The starting design is a nanobody of 113 residues, posed against S-adenosylmethionine decarboxylase from unclassified Alphaproteobacteria, an enzyme whose product feeds polyamine synthesis. The target sequence shown may be only one domain of it. Everything said here about structure or binding is computed, not measured. Residues are numbered sequentially along each chain.

Target sequence: MRNTLFPLDDVKKTFDYKKFEKEYFDLKSWGMQTSIDLKKCNPKITKSYNHLKQYLFDLCDIIEMTRFGEPTIITFGEADNVLGYSMTQFIETSLISGHFADETNSAFIDIFSCKVYDPMKAAIFTKTYFESQSCAIGVTFRD

Starting nanobody: DVQLVESGGGLVQPGGSLRLSCAASESIFRRPLMAWYRQGPGEQRELVAVIVGEKSTDYADSVKGRFTISRDNAKNMVYLLMSNLRPEDTAVYYCNRFDEDPWGQGTQVTVSS

This is the structural model for those sequences.
């Protein structure tokens, strides 16, 4: 079985965080992960070390996560189709990671935490921050 | 106390324009993301527009091209300029930090001939 991420515009039509949070606790989840795929981002933002650093700070503020240490943001990939920044930010409850593909102005971001957070807020903030034309989201409860 | 105060609503004819304002306490306004929501009669509250920082914005498809969100960080104000209004835009409009308590009272917009 293969799971795919779903268009943010479709998911947000039915998403209710109070219901989501209740399900998280009713299932006794250990944690959760949100995967966010962006297309057609603004390259002035995705290719900027300082904008990526600020994104991580603002994201953590928005989902109420405490950063642990400084983020790592480095250029990865020697092949044209994977070249771009990779980033990690440890948080007290796990980590955030992502990769930015310069060729397509795409972004692939994962937010993993053992503390529940609002994945819709995270995805809408992320899409808007990078000025992306489309966003897909997936959420997994971890056990 | 933390407060959000929406204003600028009213009765307007189809095709008309309104500018909504939102005054926020400094603690609320320091968030990087602010948004406008609306709730029509018998409907769930829906996201209309978001702004990150001073210039990065996004909109619901139903209002894209007609509505403009902006903010003035010096005055702790968020605005929603609504143009070419339609009857389906009738709702109570709220500004918020993004679906977080506290909520203001909202401001009523009614588009009717």
């Amino acid at each position: 079985m293969r799971n795919t991420l779903f268009p943010l515009d479709d998911v947000k039509k039915t998403f209710d965080y109070k219901k989501f949070e209740k399900e998280y606790f009713d299932l006794k989840s250990w944690g959760m992960q949100t995967s966010i795929d962006l297309k057609k981002c603004n390259p002035k933002i995705t290719k900027s070390y300082n904008h990526l650093k600020q994104y991580l700070f603002d994201l953590c503020d928005i989902i109420e996560m405490t950063r642990f240490g400084e983020p790592t943001i480095i250029t990865f990939g020697e092949a044209d189709n994977v070249l771009g920044y990779s980033m990690t930010q440890f948080i007290e409850t796990s980590l955030i990671s992502g990769h930015f593909a310069d060729e397509t102005n795409s972004a692939f971001i994962d937010i993993f935490s053992c503390k529940v957070y609002d994945p819709m807020k995270a995805a809408i903030f992320t899409k808007t921050y990078f000025e992306s034309q489309s966003c897909a989201i997936g959420v997994t409860f971890r056990d | 106390d933390v407060q959000l105060v929406e204003s600028g609503g009213g009765l307007v004819q189809p095709g008309g324009s309104l500018r909504l304002s939102c005054a926020a306490s400094e603690s609320i306004f320091r968030r990087p993301l602010m948004a406008w929501y609306r709730q029509g009669p018998g409907e769930q509250r829906e996201l209309v527009a978001v702004i990150v920082g001073e210039k990065s914005t996004d909109y619901a498809d139903s209002v894209k091209g007609r509505f403009t969100i902006s903010r003035d960080n010096a005055k702790n104000m968020v605005y929603l300029l609504m143009s070419n209004l339609r009857p389906e835009d009738t709702a109570v409009y709220y500004c918020n930090r993004f679906d977080e308590d506290p909520w203001g009272q909202g401001t009523q917009v009614t588009v009717s001939s």

The nanobody sits on a largely helical surface of the target, with all three of its binding loops in use. In CDR1, Pro32 and Leu33 rest against the target's Ile62, with Pro32 also on Asp58 and Leu33 on Phe125. In CDR2, Val50 and Val52 cover the target's Ile124, Phe125 and Thr128, while Ser56 hydrogen-bonds to the target's Glu131 and Asp58 forms a salt bridge with its Lys127. In CDR3, Phe98 lies on the target's Lys121 and Ile124, and Glu100 pairs with Lys121. Two spots look less comfortable: the binder's Arg31 is near the target's Lys121, and its Asp61 is near the target's Asp9, like charge facing like. Each trial below changes the reference, meaning the best design so far, and is compared with it.

Problem: The first trial puts methionine in place of Leu33, in CDR1. Does one flexible, greasy side chain do better than another here?

Solution: Yes, the edit is expected to enhance affinity, and it is carried into the reference. Leu33 touches the target's Ile62 and Phe125, and Met33 touches the same two residues. The contacts therefore don't explain the gain; a longer, more flexible side chain may simply fill the space better.

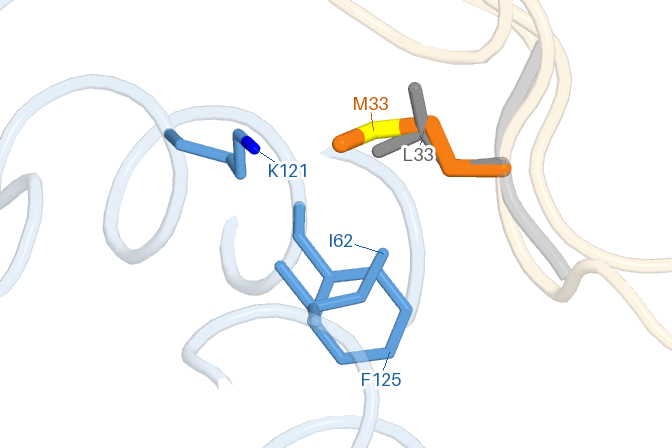
Close-up of methionine in place of Leu33, with the old side chain in gray, the new one in orange and the target's Ile62, Lys121 and Phe125 in blue. Only one of the repeated predictions is pictured each time, with dashes for its possible hydrogen bonds; the description keeps to bonds found in a majority of the models.

Problem: With Met33 in place, the next trial puts leucine in place of Val52, in CDR2. Is a slightly larger hydrophobic side chain useful at this spot?

Solution: The variant scores below the reference, so Val52 stays. Both side chains meet the target's Phe125, Thr128 and Tyr129. Around them, Met33 trades its contact with the target's Ile62 for one with Thr128, and Phe98 picks up Ile62. The extra bulk probably fits less well here, since it brings no new contact of its own.

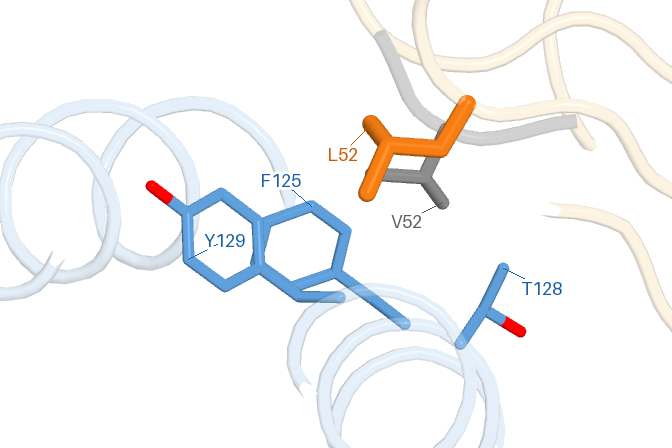
Close-up of leucine in place of Val52, with the target's Phe125, Thr128 and Tyr129.

Problem: This trial makes two edits in CDR2, histidine in place of Val50 and methionine in place of Val52. Can the loop take a polar ring and a longer chain together?

Solution: Predicted binding is greatly reduced, and neither edit is kept. In the reference, Val50 lies on the target's Ile124 and Thr128, and Val52 on Phe125, Thr128 and Tyr129. For the variant, the model doesn't settle on a reliable placement, so there are no new contacts to read. Two small hydrophobic residues are replaced by larger ones, which may be too much for the space, but the trial can't say which edit matters more.

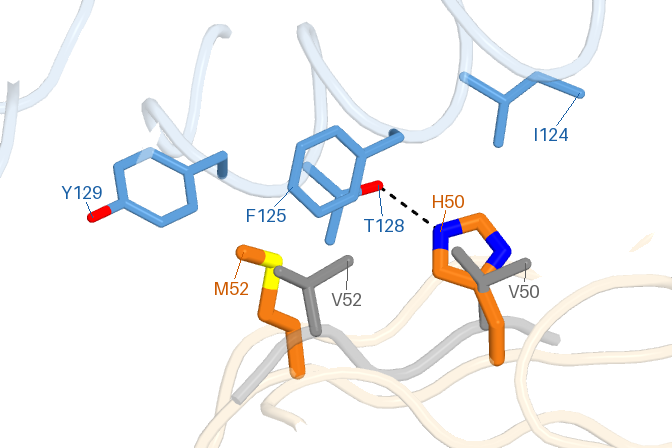
Close-up of histidine in place of Val50 and methionine in place of Val52, with the target's Ile124, Phe125, Thr128 and Tyr129.

Problem: Methionine in place of Val52 appears again, now with histidine in place of Thr57, also in CDR2. Does the pair work when Val50 is left alone?

Solution: No, this variant is expected to be a much weaker binder, and the reference stands. Val52 has its three target neighbors, Phe125, Thr128 and Tyr129, whereas Thr57 only grazes Thr128. Once more the variant has no dependable pose, so its loss can't be traced to a contact or assigned to one edit.

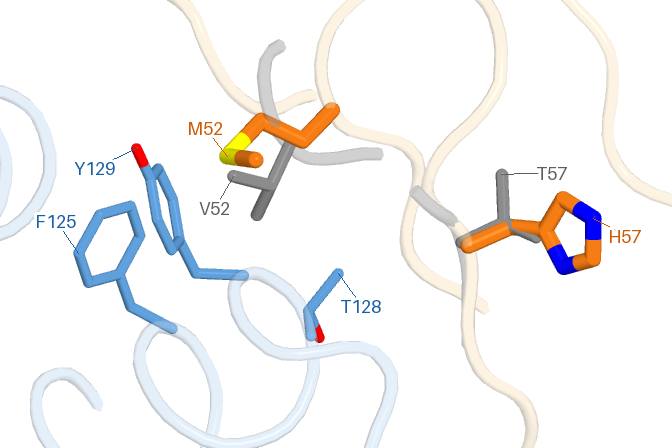
Close-up of methionine in place of Val52 and histidine in place of Thr57, with the target's Phe125, Thr128 and Tyr129.

Problem: The next trial joins leucine in place of Asp58, in CDR2, with methionine in place of Phe98, in CDR3. What happens when a charged residue becomes greasy while an aromatic one becomes flexible?

Solution: The double variant scores below the reference and is dropped. Asp58 forms a salt bridge with the target's Lys127; Leu58 can only lie against Lys127 and Thr128. Met98 keeps what Phe98 has, a backbone hydrogen bond to the target's Lys121 and contact with Lys121 and Ile124. Val50 loses its touch on Thr128. The missing charge pair is a likely contributor, though the two edits aren't separated.

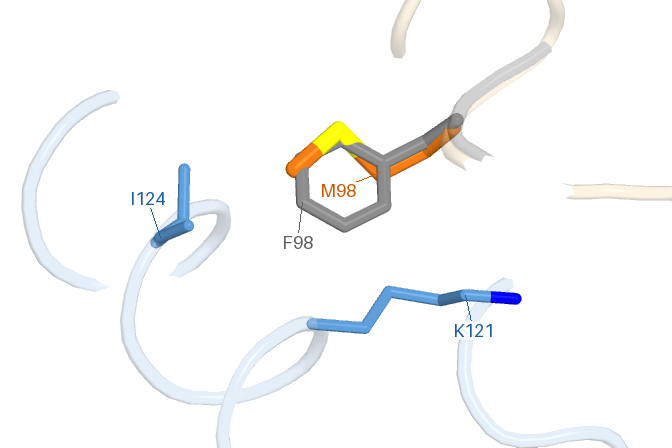
Close-up of methionine in place of Phe98, with the target's Lys121 and Ile124.

Problem: Here asparagine goes in place of Glu54, in CDR2, and glutamate in place of Asp101, in CDR3. Neither original residue has a lasting contact with the target. Can such positions still matter?

Solution: Predicted binding is improved, and both edits join the reference. Asn54 now hydrogen-bonds to the backbone of the target's Tyr129 and lies against that residue, while Glu101 remains without a lasting contact. Pro32 also gains the target's Asp61 and Ser56 gains Tyr129, although Val50 loses Ile124 and Thr128. The new polar contact at Asn54 may account for the gain, but the edits came together and the credit stays shared.

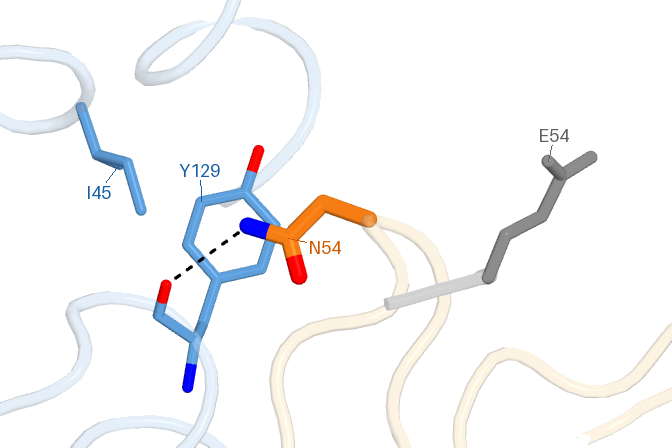
Close-up of asparagine in place of Glu54, with the old binder laid onto the new pose and the target's Ile45 and Tyr129 drawn.

Problem: Leucine in place of Val52 is tried a second time, now beside Asn54. Does the changed loop make room for it?

Solution: It is again expected to reduce affinity, and valine remains. Leu52 still reaches the target's Phe125, Thr128 and Tyr129, as Val52 does. This time its neighbors pay: Asn54 loses both its hydrogen bond and its contact with Tyr129, and Ser56 loses Tyr129 too. The larger side chain perhaps disturbs the loop around it.

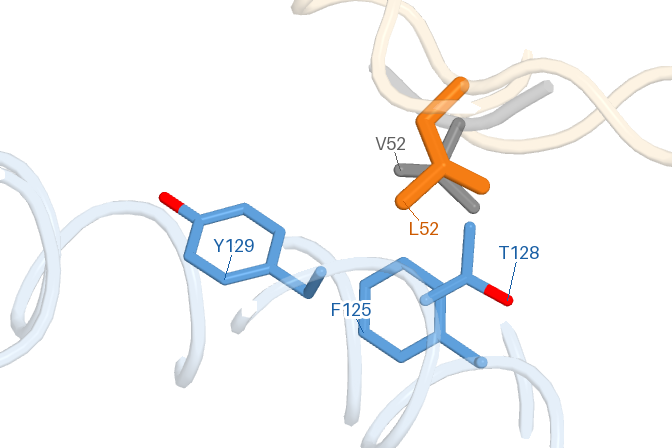
Close-up of leucine in place of Val52 in the later reference, with the target's Phe125, Thr128 and Tyr129.

Problem: This trial puts glycine in place of Lys55, in CDR2, and isoleucine in place of Phe98, in CDR3. Can the binder give up a charge and an aromatic ring at once?

Solution: It can: the variant scores above the reference and replaces it. Neither Lys55 nor Gly55 holds a lasting contact. Ile98 covers the target's Lys121 and Ile124 just as Phe98 does, while Met33 gains Ile124 and Val50 regains Ile124 and Thr128. A more compact residue at 98 may let its neighbors settle closer, but the glycine could equally share in the effect.

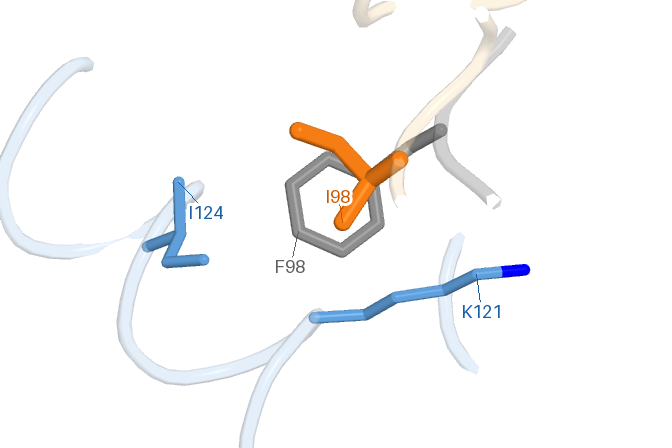
Close-up of isoleucine in place of Phe98, with the target's Lys121 and Ile124.

Problem: Next comes isoleucine in place of Pro32, in CDR1. Does a branched hydrophobic side chain suit this spot as well as the proline ring?

Solution: It is expected to be the stronger binder, and Ile32 enters the reference. Pro32 touches the target's Asp58, Asp61 and Ile62, and so does Ile32. With the list of contacts unchanged, the reason isn't visible; a larger greasy surface beside Ile62 is one possibility.

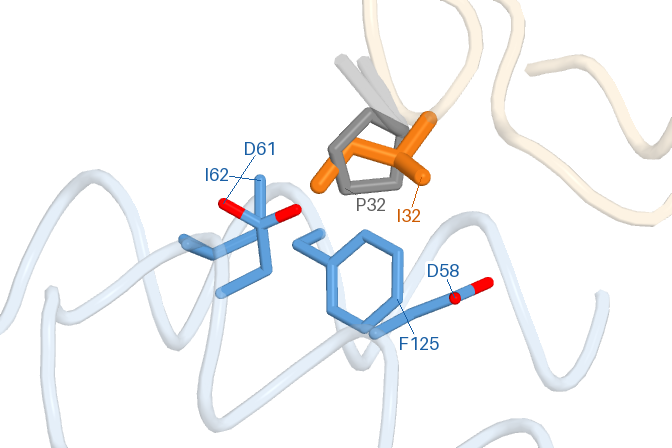
Close-up of isoleucine in place of Pro32, with the target's Asp58, Asp61, Ile62 and Phe125.

Problem: Aspartate now goes in place of Asn54, in CDR2. The two are nearly the same size, but one carries a negative charge. Does that difference count?

Solution: It counts heavily: predicted binding is much reduced, and asparagine stays. Asn54 hydrogen-bonds to the backbone of the target's Tyr129 and rests on that residue, while Asp54 keeps no lasting contact. Ser56 loses its own hydrogen bond and contact with Tyr129 as well. With size almost constant, the added charge is the likely cause.

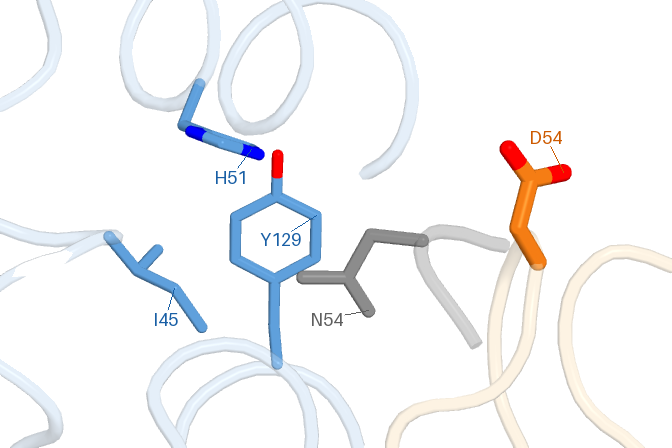
Close-up of aspartate in place of Asn54, with the target's Ile45, His51 and Tyr129.

Problem: The following trial combines asparagine in place of Ser56, in CDR2, with methionine in place of Glu100, in CDR3. Can a larger polar group offset the loss of a charge?

Solution: The variant scores below the reference, and neither edit is adopted. Asn56 preserves the hydrogen bonds that Ser56 makes to the backbone of the target's Tyr129 and to Glu131; it also gains contact with Thr128 but no longer lies against Tyr129. Met100 rests on the target's Lys121, where Glu100 has a salt bridge, and Val50 loses Thr128. Losing the charge pair probably hurts, though Asn56 can't be cleared.

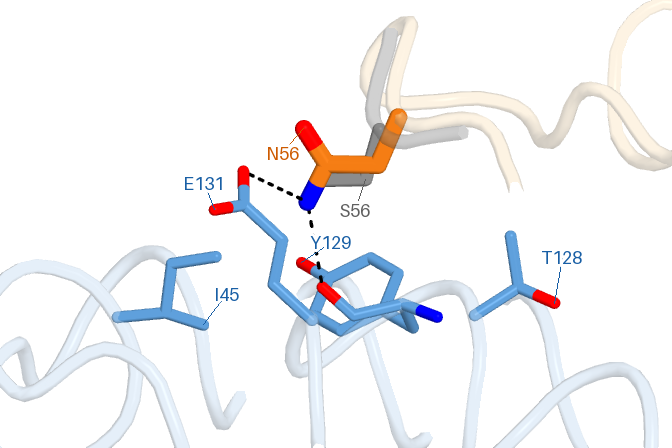
Close-up of asparagine in place of Ser56, with the target's Ile45, Thr128, Tyr129 and Glu131.

Problem: Two more CDR2 edits arrive together, arginine in place of Ser56 and methionine in place of Asp58. Could a positive charge near the target's Glu131 make up for a lost negative one?

Solution: Apparently not, as this variant is expected to be a far weaker binder, and the reference is unchanged. Ser56 hydrogen-bonds to the target's Glu131 and to the backbone of Tyr129, and Asp58 pairs with Lys127. The variant's pose is too uncertain to show where Arg56 or Met58 goes. Removing the partner of Lys127 is a plausible part of the loss, but the trial doesn't isolate it.

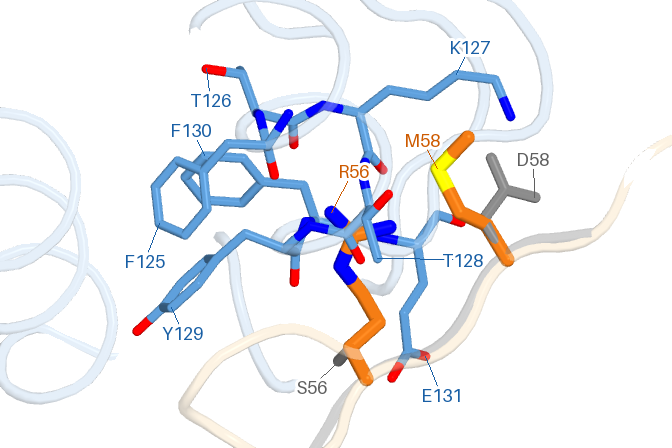
Close-up of arginine in place of Ser56 and methionine in place of Asp58, with the variant laid onto the earlier design's pose and the target's Phe125 to Glu131 drawn.

Problem: In CDR3, glutamate goes in place of Ile98. With the target's Lys121 close by, might a negative charge be welcome?

Solution: The edit is expected to reduce affinity sharply, and isoleucine is kept. Ile98 spans the target's Lys121 and Ile124; Glu98 still lies against Lys121 but gives up Ile124. A charged side chain is a poor partner for a greasy isoleucine, which probably outweighs any attraction to the lysine.

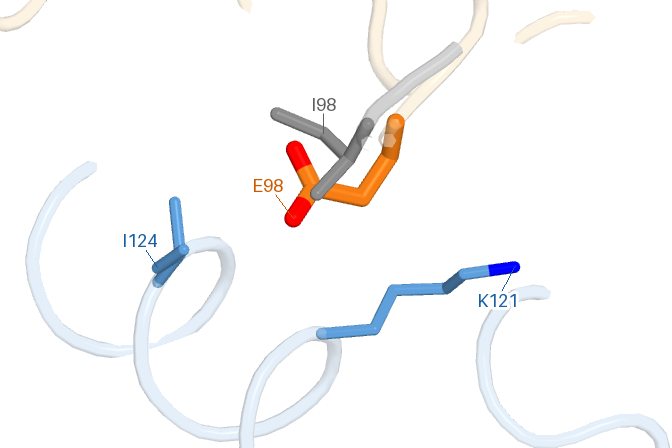
Close-up of glutamate in place of Ile98, with the target's Lys121 and Ile124.

Problem: Histidine in place of Val50, in CDR2, is now tried on its own. Does it fare better without a second edit beside it?

Solution: No, it scores far below the reference. His50 keeps Val50's contacts with the target's Ile124 and Thr128 and even adds a hydrogen bond to Thr128. Yet Ser56 exchanges its hydrogen bond and contact with Tyr129 for a touch on Thr128, and Ile98 loses Ile124. The larger, polar ring seems to cost the surrounding contacts more than its new bond returns.

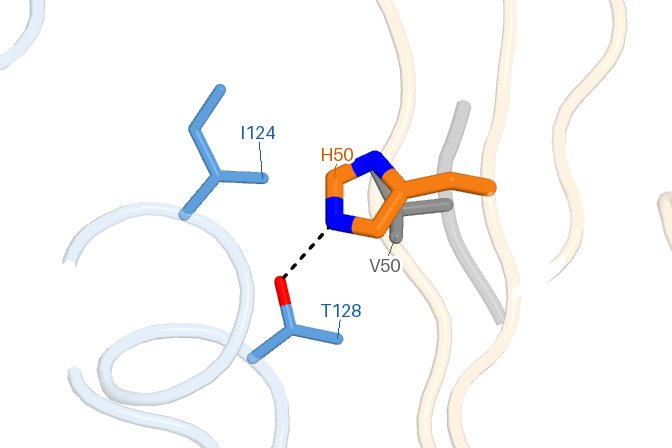
Close-up of histidine in place of Val50, with the target's Ile124 and Thr128.

Problem: Methionine in place of Val50 is paired with proline in place of Glu100, in CDR3. Is a greasy residue at 50 enough if the charge at 100 disappears?

Solution: Predicted binding is again much reduced, and both edits are left out. Met50 touches the target's Ile124 and Thr128 just as Val50 does. Pro100 has no lasting contact, so the salt bridge from Glu100 to Lys121 is gone. That loss is a reasonable suspect, but Met50 may contribute too.

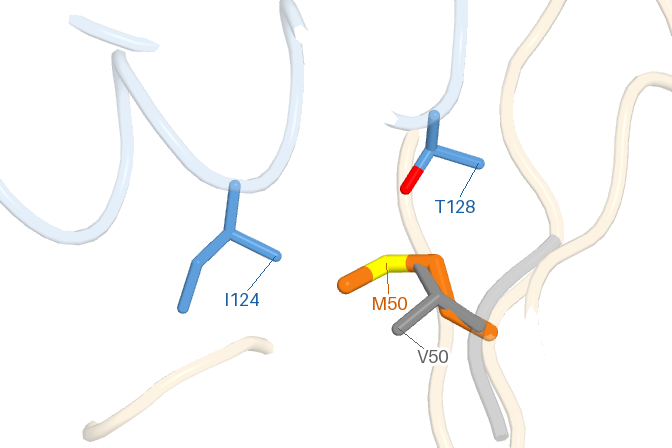
Close-up of methionine in place of Val50, with the target's Ile124 and Thr128.

Problem: Finally, phenylalanine goes in place of Val50. Would a large aromatic ring gain from the greasy surface around it?

Solution: This is expected to be a much weaker binder, so valine stays. Phe50 holds the target's Ile124 and Thr128 and adds Phe125. Meanwhile Ser56 loses its hydrogen bond and contact with Tyr129, taking up Thr128 instead, and Asp58 no longer touches Thr128. The ring is probably too bulky for this place, despite its extra contact.

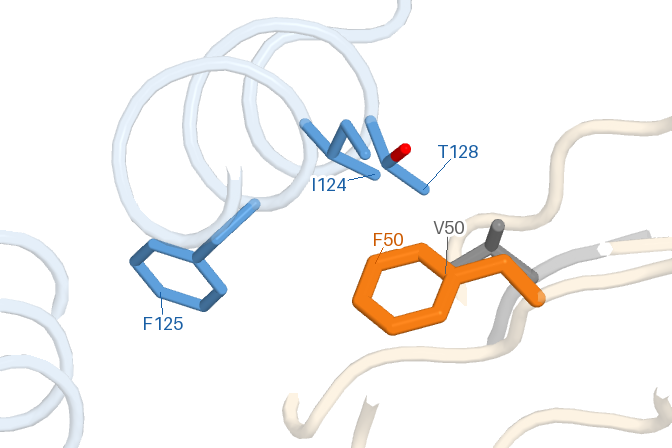
Close-up of phenylalanine in place of Val50, with the target's Ile124, Phe125 and Thr128.

The best design overall is therefore the reference reached with isoleucine in place of Pro32. It also carries Met33, Asn54, Gly55, Ile98 and Glu101, and its predicted binding is far better than that of the starting nanobody.

Final nanobody: DVQLVESGGGLVQPGGSLRLSCAASESIFRRIMMAWYRQGPGEQRELVAVIVGNGSTDYADSVKGRFTISRDNAKNMVYLLMSNLRPEDTAVYYCNRIDEEPWGQGTQVTVSS

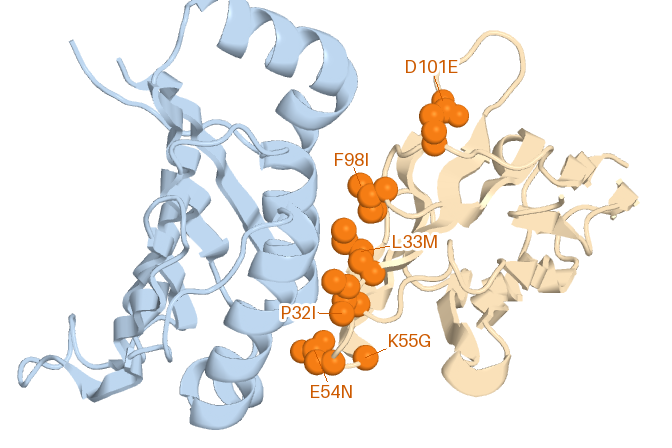
The whole final complex, with the target in pale blue, the binder in pale orange and the side chains that differ from the start as orange spheres.

What does this target want from a binder? The predictions favor a compact greasy center edged with well-placed polar and charged groups. At binder positions 32 and 33, isoleucine and methionine are preferred over the original proline and leucine, beside the target's Ile62. Position 50 calls for a small hydrophobic residue: histidine and phenylalanine each fail alone, and methionine fails in company. Valine also serves best at 52, where leucine falls short twice and methionine appears only in poor pairs. At 98, isoleucine suits the target's Lys121 and Ile124, while glutamate is strongly disfavored; the move from phenylalanine to isoleucine was tested only alongside Gly55.

Around that center, position 54 wants a neutral polar side chain that can bond to the backbone of the target's Tyr129, and asparagine does this where aspartate doesn't. Serine at 56 is worth keeping for its bonds to Tyr129 and Glu131, though its replacements were never tried alone. The same doubt applies to the acids at 58 and 100, which pair with the target's Lys127 and Lys121: every variant without one of them does worse, always with a second edit present. The predictions advise against adding bulk at 50 or 52, placing a negative charge at 54 or 98, or giving up those two charge pairs.